# Substitutions in an antibody Fv against the late promoter transcription accessory protein

The starting design was an antibody Fv that sat across several helices and loops of the late promoter transcription accessory protein, with the heavy chain (HC) making most of the contacts and the light chain (LC) covering one adjoining stretch. All structures and outcomes here came from computer prediction, and none was measured at the bench.

Target sequence: MPEDKVMTAEAFSERVLLRSLAANESILESLAAVVQDLDLEEESIKKLITPPLYSRLEAECADNRLIKNFKRSKKLDMFHGVL

Starting design: VH: EVQLVESGGGLVQPGGSLRLSCAASGFTFKVFLMNWVRQAPGKGLEWVGEINSFLSDYTTHYAESVKGRFTISRDDSKNSLYLQMNSLKTEDTAVYYCARLYVLGRFGRNVDPNFYPWGQGTTVTVSS VL: DIVMTQTPLSLSVTPGQPASISCKSSQSLLSDNGETFLNWVLQKPGQSPQRLIYEASNRFSGVPDRFSGSGSGTDFTLKISRVEAEDVGVYYCMQLYGDPTFGQGTKLEIK

Co-folded model of the target and the binder:
Amino acid sequence: MPEDKVMTAEAFSERVLLRSLAANESILESLAAVVQDLDLEEESIKKLITPPLYSRLEAECADNRLIKNFKRSKKLDMFHGVL
Amino acid sequence: EVQLVESGGGLVQPGGSLRLSCAASGFTFKVFLMNWVRQAPGKGLEWVGEINSFLSDYTTHYAESVKGRFTISRDDSKNSLYLQMNSLKTEDTAVYYCARLYVLGRFGRNVDPNFYPWGQGTTVTVSS
Amino acid sequence: DIVMTQTPLSLSVTPGQPASISCKSSQSLLSDNGETFLNWVLQKPGQSPQRLIYEASNRFSGVPDRFSGSGSGTDFTLKISRVEAEDVGVYYCMQLYGDPTFGQGTKLEIK
């Protein structure tokens, strides 16, 4: 049997954002749902979050107190607002 | 279907220690910030503290009344939240709840109170 | 800490009559993106708290429409248009702008 396909960061991040739009739910909740569907571990999740997804997630979490002290990266500011 | 179940309460002497547990089910526990809240007999609700998810490196914040005596931890592999209580005082006597306090308004299923449950509570009595 | 002050601390209401509970915060609960971090919860006798209102004015699913919240900034009000026997309990405002804090509670009784 072919080996399980490794989910790319781009595919993961797109799935999260598309689910958020389709289900009309927060990005954090869509992240939770995709993480659950893929049974992902913490280290995998951190590697799969692209800079654009991270920037949008950071803004949402800070604005809504969902995760406190979510670290903002200057690198991610270059990708902010795309999607 | 989302559930939070507290356990580990009991009778303890002043200066003693106790560890509370909260078992979570029905949601992806590992991505959410979790809180402890308490209610002394005949009194109002008081926030105890919180622990961030792994996305913010499990950082914690505590109410001033418990800082230095209480420690919040979590085990995401067991969907469990913990409260270690040391140097207990009689004023720590309360029912202790775990909860997801922070609510995402304006999003569909987020308005369902069943996604933001409070547990049933576990009672801690500190007396000589 | 943000101090939450509720008034009155106790209400006794004839069934079918309105009730109003005030909650004032020591600082604004309005964020830069226009979100207001004020919730209302009800604790019925012998029960855990249950959610009523989020973002000052929005009912959680399943909360009867006789409950309404209003206000912004520092001044908030919970209204019950026609009090019913099942509404008995203690109402708390809760702010989530900073480290969470609660009002003292308002005990609602039927008379």
């Amino acid at each position: 049997m072919p080996e399980d396909k490794v989910m790319t960061a781009e595919a993961f991040s797109e799935r999260v954002l598309l689910r958020s739009l389709a289900a009309n739910e927060s990005i954090l909740e869509s992240l939770a749902a995709v993480v659950q569907d893929l049974d992902l571990e913490e280290e995998s999740i951190k590697k799969l979050i692209t800079p654009p997804l991270y920037s949008r997630l950071e803004a949402e979490c800070a604005d809504n107190r969902l995760i406190k002290n979510f670290k903002r990266s200057k690198k991610l500011d270059m990708f902010h607002g795309v999607l | 279907e989302v559930q939070l179940v507290e356990s580990g309460g009991g009778l303890v002497q002043p200066g003693g220690s106790l560890r509370l547990s909260c078992a979570a089910s029905g949601f992806t526990f590992k991505v959410f910030l979790m809180n402890w809240v308490r209610q002394a007999p005949g009194k109002g609700l008081e926030w105890v503290g919180e622990i961030n998810s792994f996305l913010s490196d499990y950082t914690t914040h505590y109410a001033e009344s418990v800082k230095g005596r209480f420690t919040i931890s979590r085990d995401d592999s067991k969907n469990s939240l913990y409260l270690q209580m040391n140097s207990l005082k009689t004023e720590d006597t309360a029912v202790y709840y775990c909860a997801r306090l922070y609510v995402l308004g304006r999003f569909g299923r987020n308005v369902d109170p069943n996604f933001y449950p409070w547990g049933q509570g576990t009672t801690v009595t500190v007396s000589s | 800490d943000i101090v939450m002050t509720q008034t009155p601390l106790s209400l006794s209401v004839t069934p079918g009559q309105p009730a109003s509970i005030s909650c004032k915060s020591s600082q604004s609960l309005l964020s830069d993106n226009g979100e207001t971090f004020l919730n209302w919860v009800l604790q019925k006798p012998g029960q855990s708290p249950q959610r009523l209102i989020y973002e000052a004015s929005n009912r959680f699913s399943g909360v009867p429409d006789r409950f309404s919240g209003s206000g912004s900034g520092t001044d908030f009000t919970l209204k019950i248009s026609r009090v019913e026997a099942e509404d008995v309990g203690v109402y708390y405002c809760m702010q989530l702008y900073g480290d969470p804090t609660f009002g003292q509670g308002t005990k609602l009784e039927i008379k």

Numbering runs sequentially along each chain and follows no antibody scheme. CDR-H1 rested on target L28 and A32, while CDR-H2 covered the helix bearing E42, I45 and K46. CDR-H3 reached target N24 to S26, and both chains converged on target D63 to K68.

## Round 1: HC position 33

Changing L to G at HC position 33, in CDR-H1, was disfavored by the calculation. The leucine had rested against target I67 and K68, and the variant could not be placed reliably. Glycine removes the side chain and loosens the backbone, either of which may have hurt. The starting design remained the parent, the best design so far.

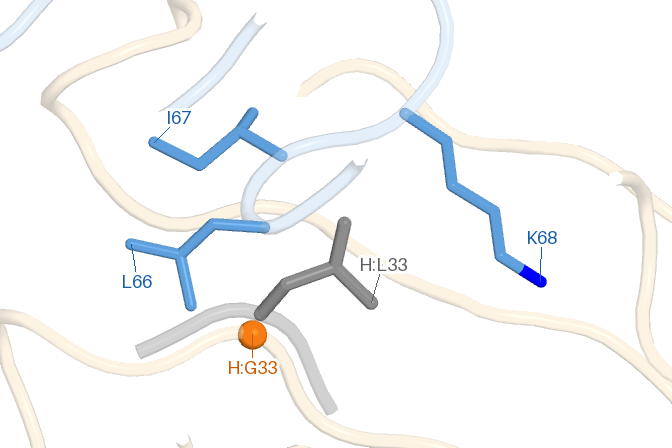
L to G at HC position 33 beside target L66, I67 and K68, with the old side chain gray, the new residue orange and the target blue. Dashes in these pictures mark polar contacts in a single prediction; only those that persist from model to model count as bonds in the text.

## Round 2: HC positions 102 and 108

In CDR-H3, Y to W at position 102 and G to L at position 108 together had a strongly negative predicted effect. HC Y102 had lain against target R65 and K68, hydrogen bonding to the latter, and HC G108 had shared a backbone hydrogen bond with target N24. No trustworthy pose emerged. Added bulk at either site could be responsible, and both substitutions were dropped.

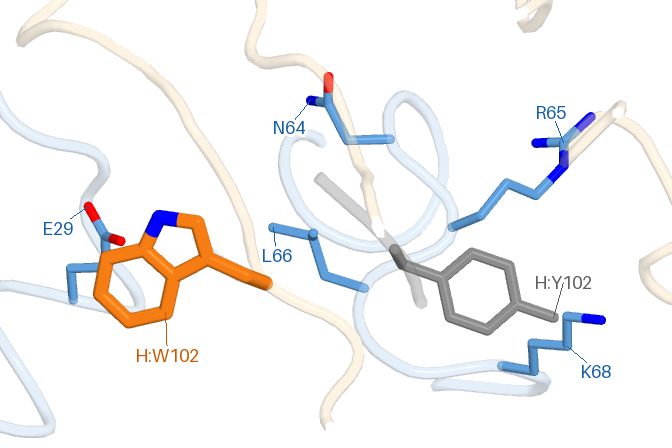
Y to W at HC position 102, overlaid on the parent's pose near target R65, L66 and K68.

## Round 3: HC position 107

The calculation favored F to P at HC position 107, and this variant became the parent. The phenylalanine had covered target N24, E25 and S26. With proline, the backbone hydrogen bonded to N24, and neighboring HC R106 settled against E25. This suggests that CDR-H3 could meet this polar loop without an aromatic ring there.

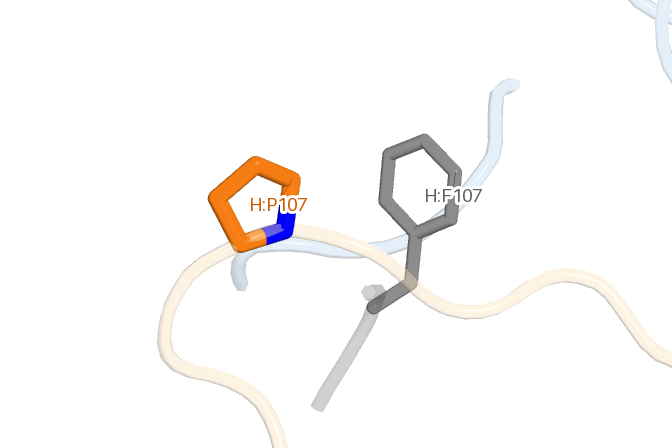
F to P at HC position 107, with the old binder overlaid on the new pose.

## Round 4: HC positions 50 and 54

Combining E to Q at position 50 with F to R at position 54, both in CDR-H2, was heavily disfavored. HC E50 had formed a salt bridge with target K68, and HC F54 had leaned on target E42, I45 and K46. The variant found no dependable orientation and was discarded. Glutamine cannot pair charges with lysine, and arginine probably suits I45 and K46 poorly, but the two effects were not separated.

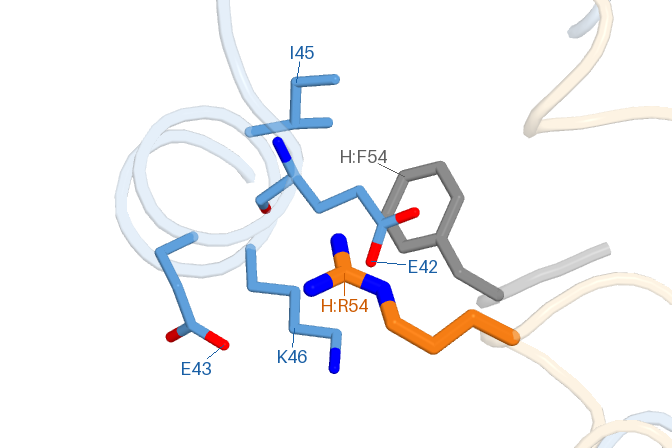
F to R at HC position 54, overlaid on the parent's pose near target E42, E43, I45 and K46.

## Round 5: HC position 106 and LC position 96

The predicted effect was negative for R to T at HC position 106 with L to F at LC position 96, so the parent stayed. The arginine had hydrogen bonded to target N24, touched E25 and formed a salt bridge with E60, whereas threonine held no lasting contact. In CDR-L3, phenylalanine met target R65 more fully than leucine had. That gain may have been too small to offset the arginine's loss.

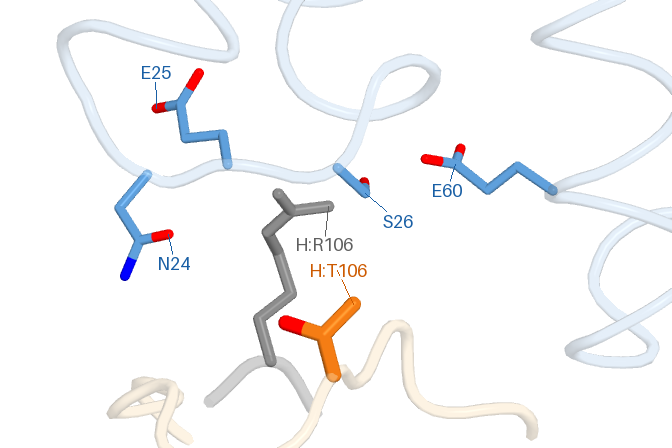
R to T at HC position 106, with target N24, E25, S26 and E60.

## Round 6: HC position 55 and LC position 97

L to G at HC position 55, paired with Y to G at LC position 97, was strongly disfavored and set aside. The leucine had contacted target I67, and the tyrosine's backbone had hydrogen bonded to target R65. The variant's placement was uncertain, perhaps because of lost packing or floppier CDR-H2 and CDR-L3 loops.

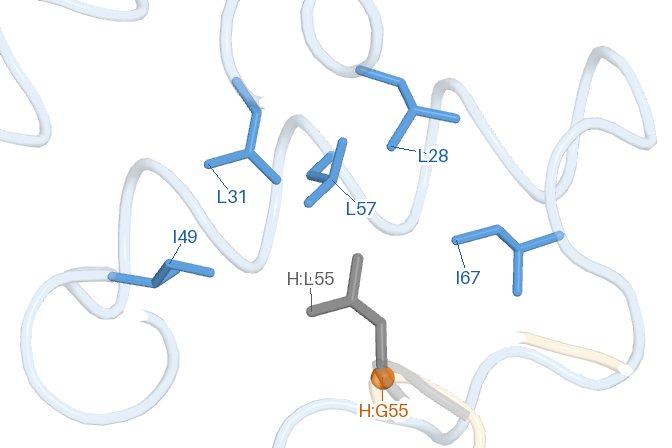
L to G at HC position 55, overlaid on the parent's pose among target L28, L31, I49, L57 and I67.

## Round 7: HC position 33

L to I at HC position 33 had a negative predicted effect, and leucine was kept. Where leucine had fitted against target I67 and K68, isoleucine only grazed L66. HC R106 also lost its contact with target E25, although others appeared elsewhere. Since the two side chains are equal in size, their branching probably made the difference.

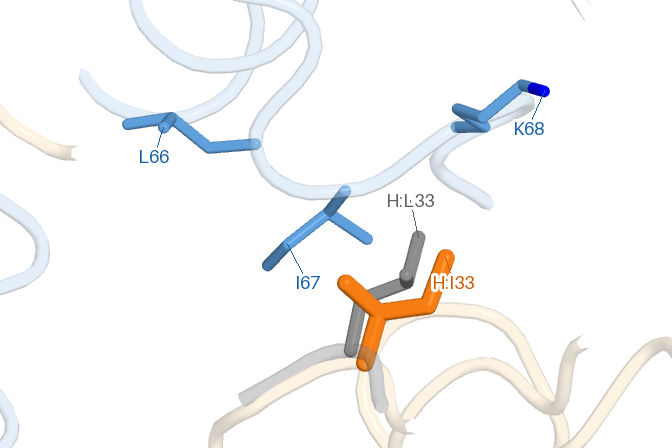
L to I at HC position 33, with target L66, I67 and K68.

## Round 8: HC positions 55 and 108

The calculation sharply disfavored L to I at HC position 55 with G to L at HC position 108, leaving the parent unchanged. HC L55 had touched target I67, while HC G108 by now had no consistent partner. The variant gave no reliable pose. As in round 2, CDR-H3 may have needed glycine's flexibility, but position 108 was never changed alone.

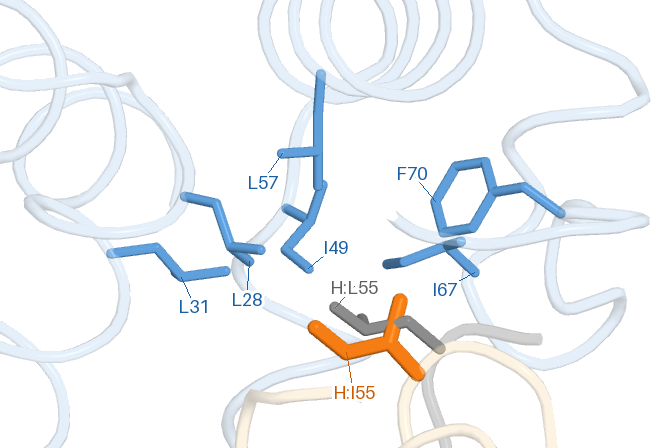
L to I at HC position 55, with target L28, L31, I49, L57, I67 and F70.

## Round 9: LC positions 31 and 35

In CDR-L1, S to G at position 31 and E to K at position 35 had a large positive predicted effect, and both entered the parent. Position 31 made no persistent contact before or after. The glutamate had skimmed target D63 and N64, and lysine only brushed N64. Nearby, LC N33 gained hydrogen bonds to N64 and the backbone of D63. Removing a negative charge near D63, or letting the loop relax through glycine, could explain the gain.

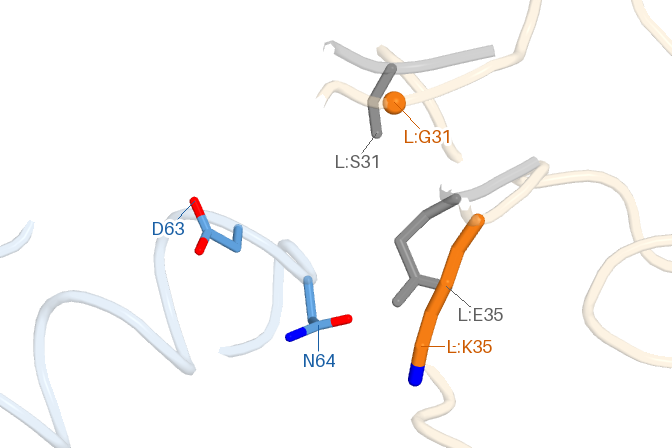
S to G at LC position 31 and E to K at LC position 35, with target D63 and N64.

## Round 10: LC position 37

F to K at LC position 37 was strongly disfavored and was not kept. The CDR-L1 ring had lain against target N64 and R65, whereas lysine hydrogen bonded to N64 and the backbone of D63. Meanwhile HC Y102 lost its hold on target K68, and LC N33 its bond to D63. The new polar contacts apparently could not replace the ring's packing.

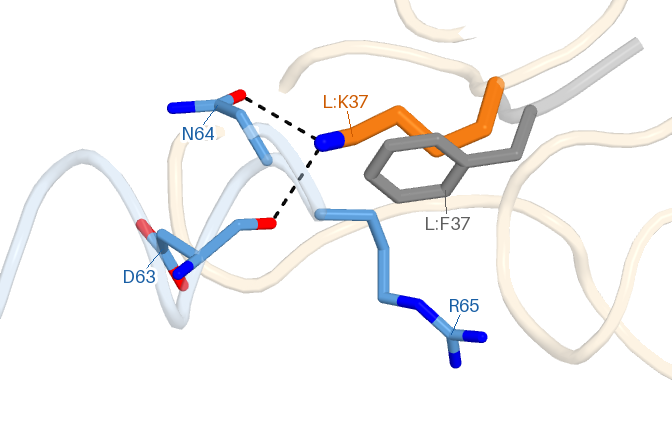
F to K at LC position 37, with target D63, N64 and R65.

## Round 11: HC position 27

For F to N at HC position 27, in CDR-H1, the predicted effect was about neutral. Asparagine engaged target Q36 more closely than phenylalanine had, but HC T28 lost its hydrogen bonds to Q36 and the backbone of A32. These changes may have cancelled out, and the parent was retained.

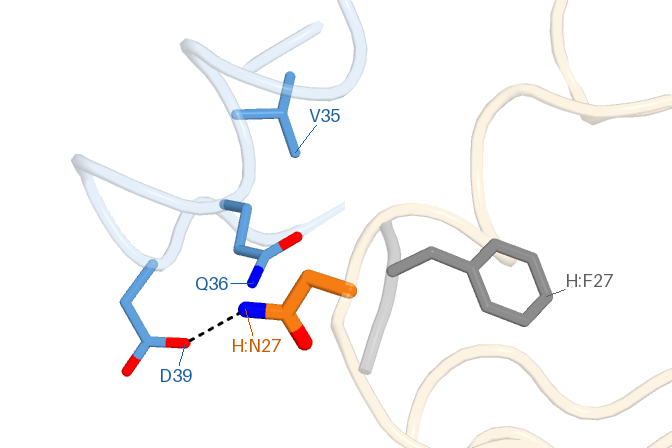
F to N at HC position 27 near target V35, Q36 and D39, with the old binder overlaid on the new pose.

## Round 12: HC position 111

V to I at HC position 111 was neither favored nor disfavored, so valine stayed. Neither side chain kept a contact with the target, which plausibly left an extra methyl group in this part of CDR-H3 with little to affect.

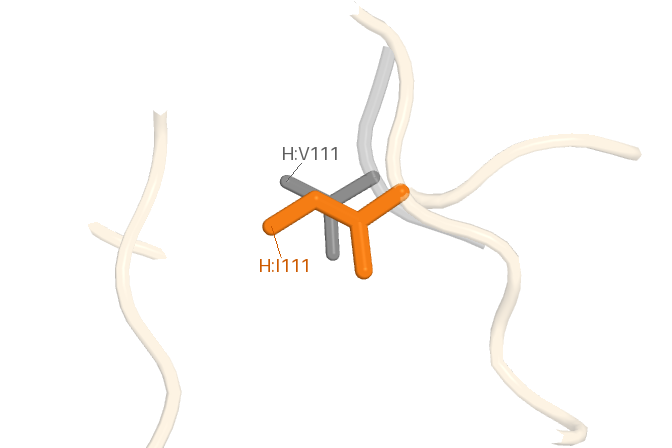
V to I at HC position 111, with no target residue close enough to show.

## Round 13: HC positions 33 and 116

A strongly negative predicted effect followed L to R at HC position 33 with Y to F at HC position 116, and neither was kept. In this parent, leucine lightly touched target L66 to K68. Arginine pressed against L66 and hydrogen bonded to its backbone, while HC Y102 lost its packing against K68. Either ring at position 116 merely brushed target E29, making arginine the likelier, though unproven, cause.

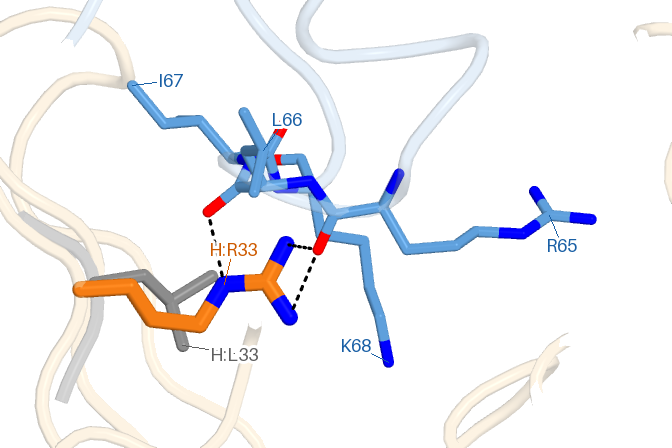
L to R at HC position 33, with target R65, L66, I67 and K68.

## Round 14: HC positions 33 and 54

L to V at HC position 33 with F to Y at HC position 54 was heavily disfavored and dropped. Valine contacted target I67, but the ring at position 54 left target E42, I45 and K46 for a faint touch on M78. HC Y58 also lost its hydrogen bond to E42. CDR-H2 seems to have slipped off that helix, though either substitution could have caused the shift.

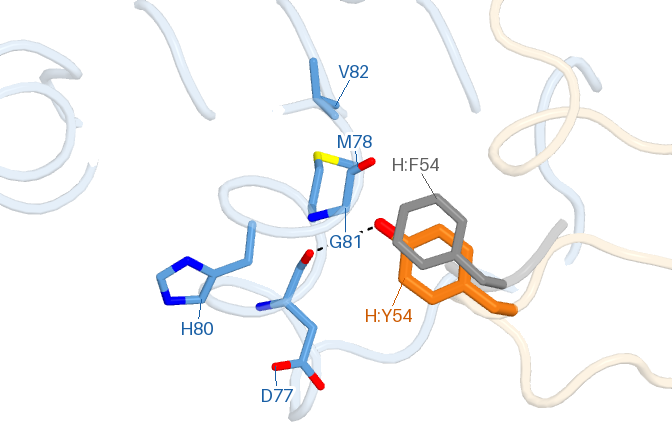
F to Y at HC position 54 near target D77, M78 and H80, with the old binder overlaid on the new pose.

## Round 15: LC position 37

The calculation disfavored F to R at LC position 37, and phenylalanine remained. Arginine preserved the contact with target N64 and hydrogen bonded to the backbone of D63, but it placed a positive charge by R65, where the ring had packed. As with lysine, a cation seemed a poor substitute for a flat, neutral surface.

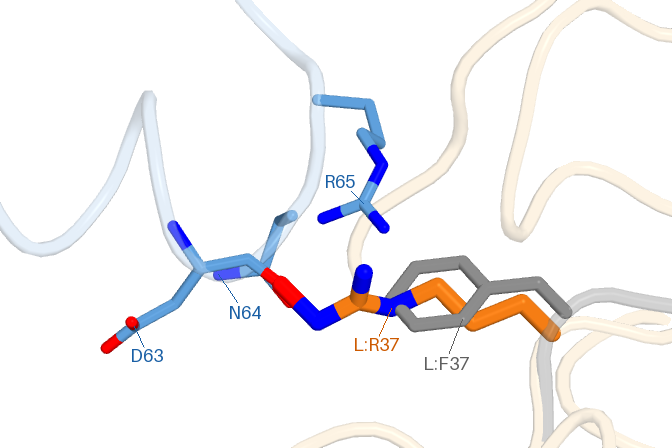
F to R at LC position 37, with target D63, N64 and R65.

## Round 16: HC position 107

P to R at HC position 107 had a positive predicted effect and was carried forward. Both residues hydrogen bonded to target N24 through the backbone, so direct contacts do not explain the gain. Elsewhere, HC L104 gained packing against target L28 and E29 and HC N52 bonded to the backbone of L66, while LC N33 lost its bond to N64. The benefit may have been indirect.

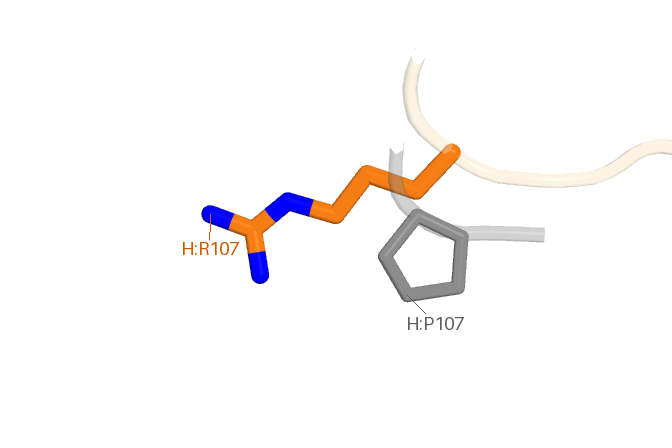
P to R at HC position 107, with no target residue near enough to draw.

## The best design and what the target wants

The round 16 variant was the best overall, strongly favored over the start and modelled with a confident interface. Its net substitutions were F to R at HC position 107, S to G at LC position 31 and E to K at LC position 35.

Final design: VH: EVQLVESGGGLVQPGGSLRLSCAASGFTFKVFLMNWVRQAPGKGLEWVGEINSFLSDYTTHYAESVKGRFTISRDDSKNSLYLQMNSLKTEDTAVYYCARLYVLGRRGRNVDPNFYPWGQGTTVTVSS VL: DIVMTQTPLSLSVTPGQPASISCKSSQSLLGDNGKTFLNWVLQKPGQSPQRLIYEASNRFSGVPDRFSGSGSGTDFTLKISRVEAEDVGVYYCMQLYGDPTFGQGTKLEIK

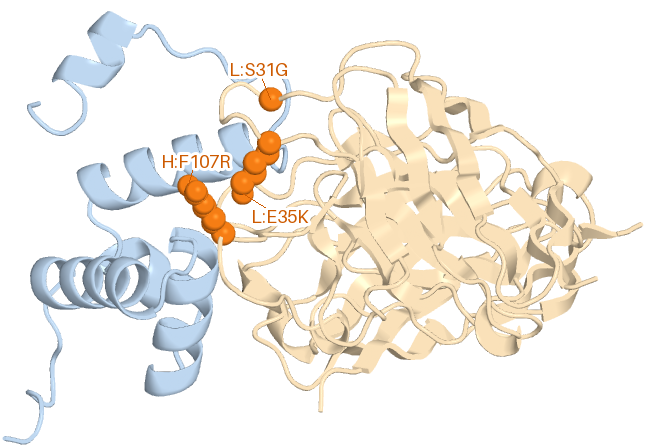
The final complex, with the target pale blue, the binder pale orange and side chains that differ from the start as orange spheres.

The predictions favor a binder that encloses target D63 to K68, with leucine at HC 33, phenylalanine at LC 37 against N64 and R65, and HC E50 and Y102 holding K68. Nonpolar HC V31 and F32 cover target L28 and A32, and HC F54 covers the helix around I45. Support for HC 50, 54 and 102 comes from contacts and paired substitutions, and for HC 31 and 32 from contacts alone.

Around that core, the predictions favor LC G31 together with K35 near target D63 and N64. They also favor arginines at HC 106 and 107, the first pairing with an acidic target residue and the second bonding to target N24 through its backbone. They argue against shrinking or rebranching HC L33, against a positive charge at LC 37 and, less certainly, against replacing HC L55 or G108.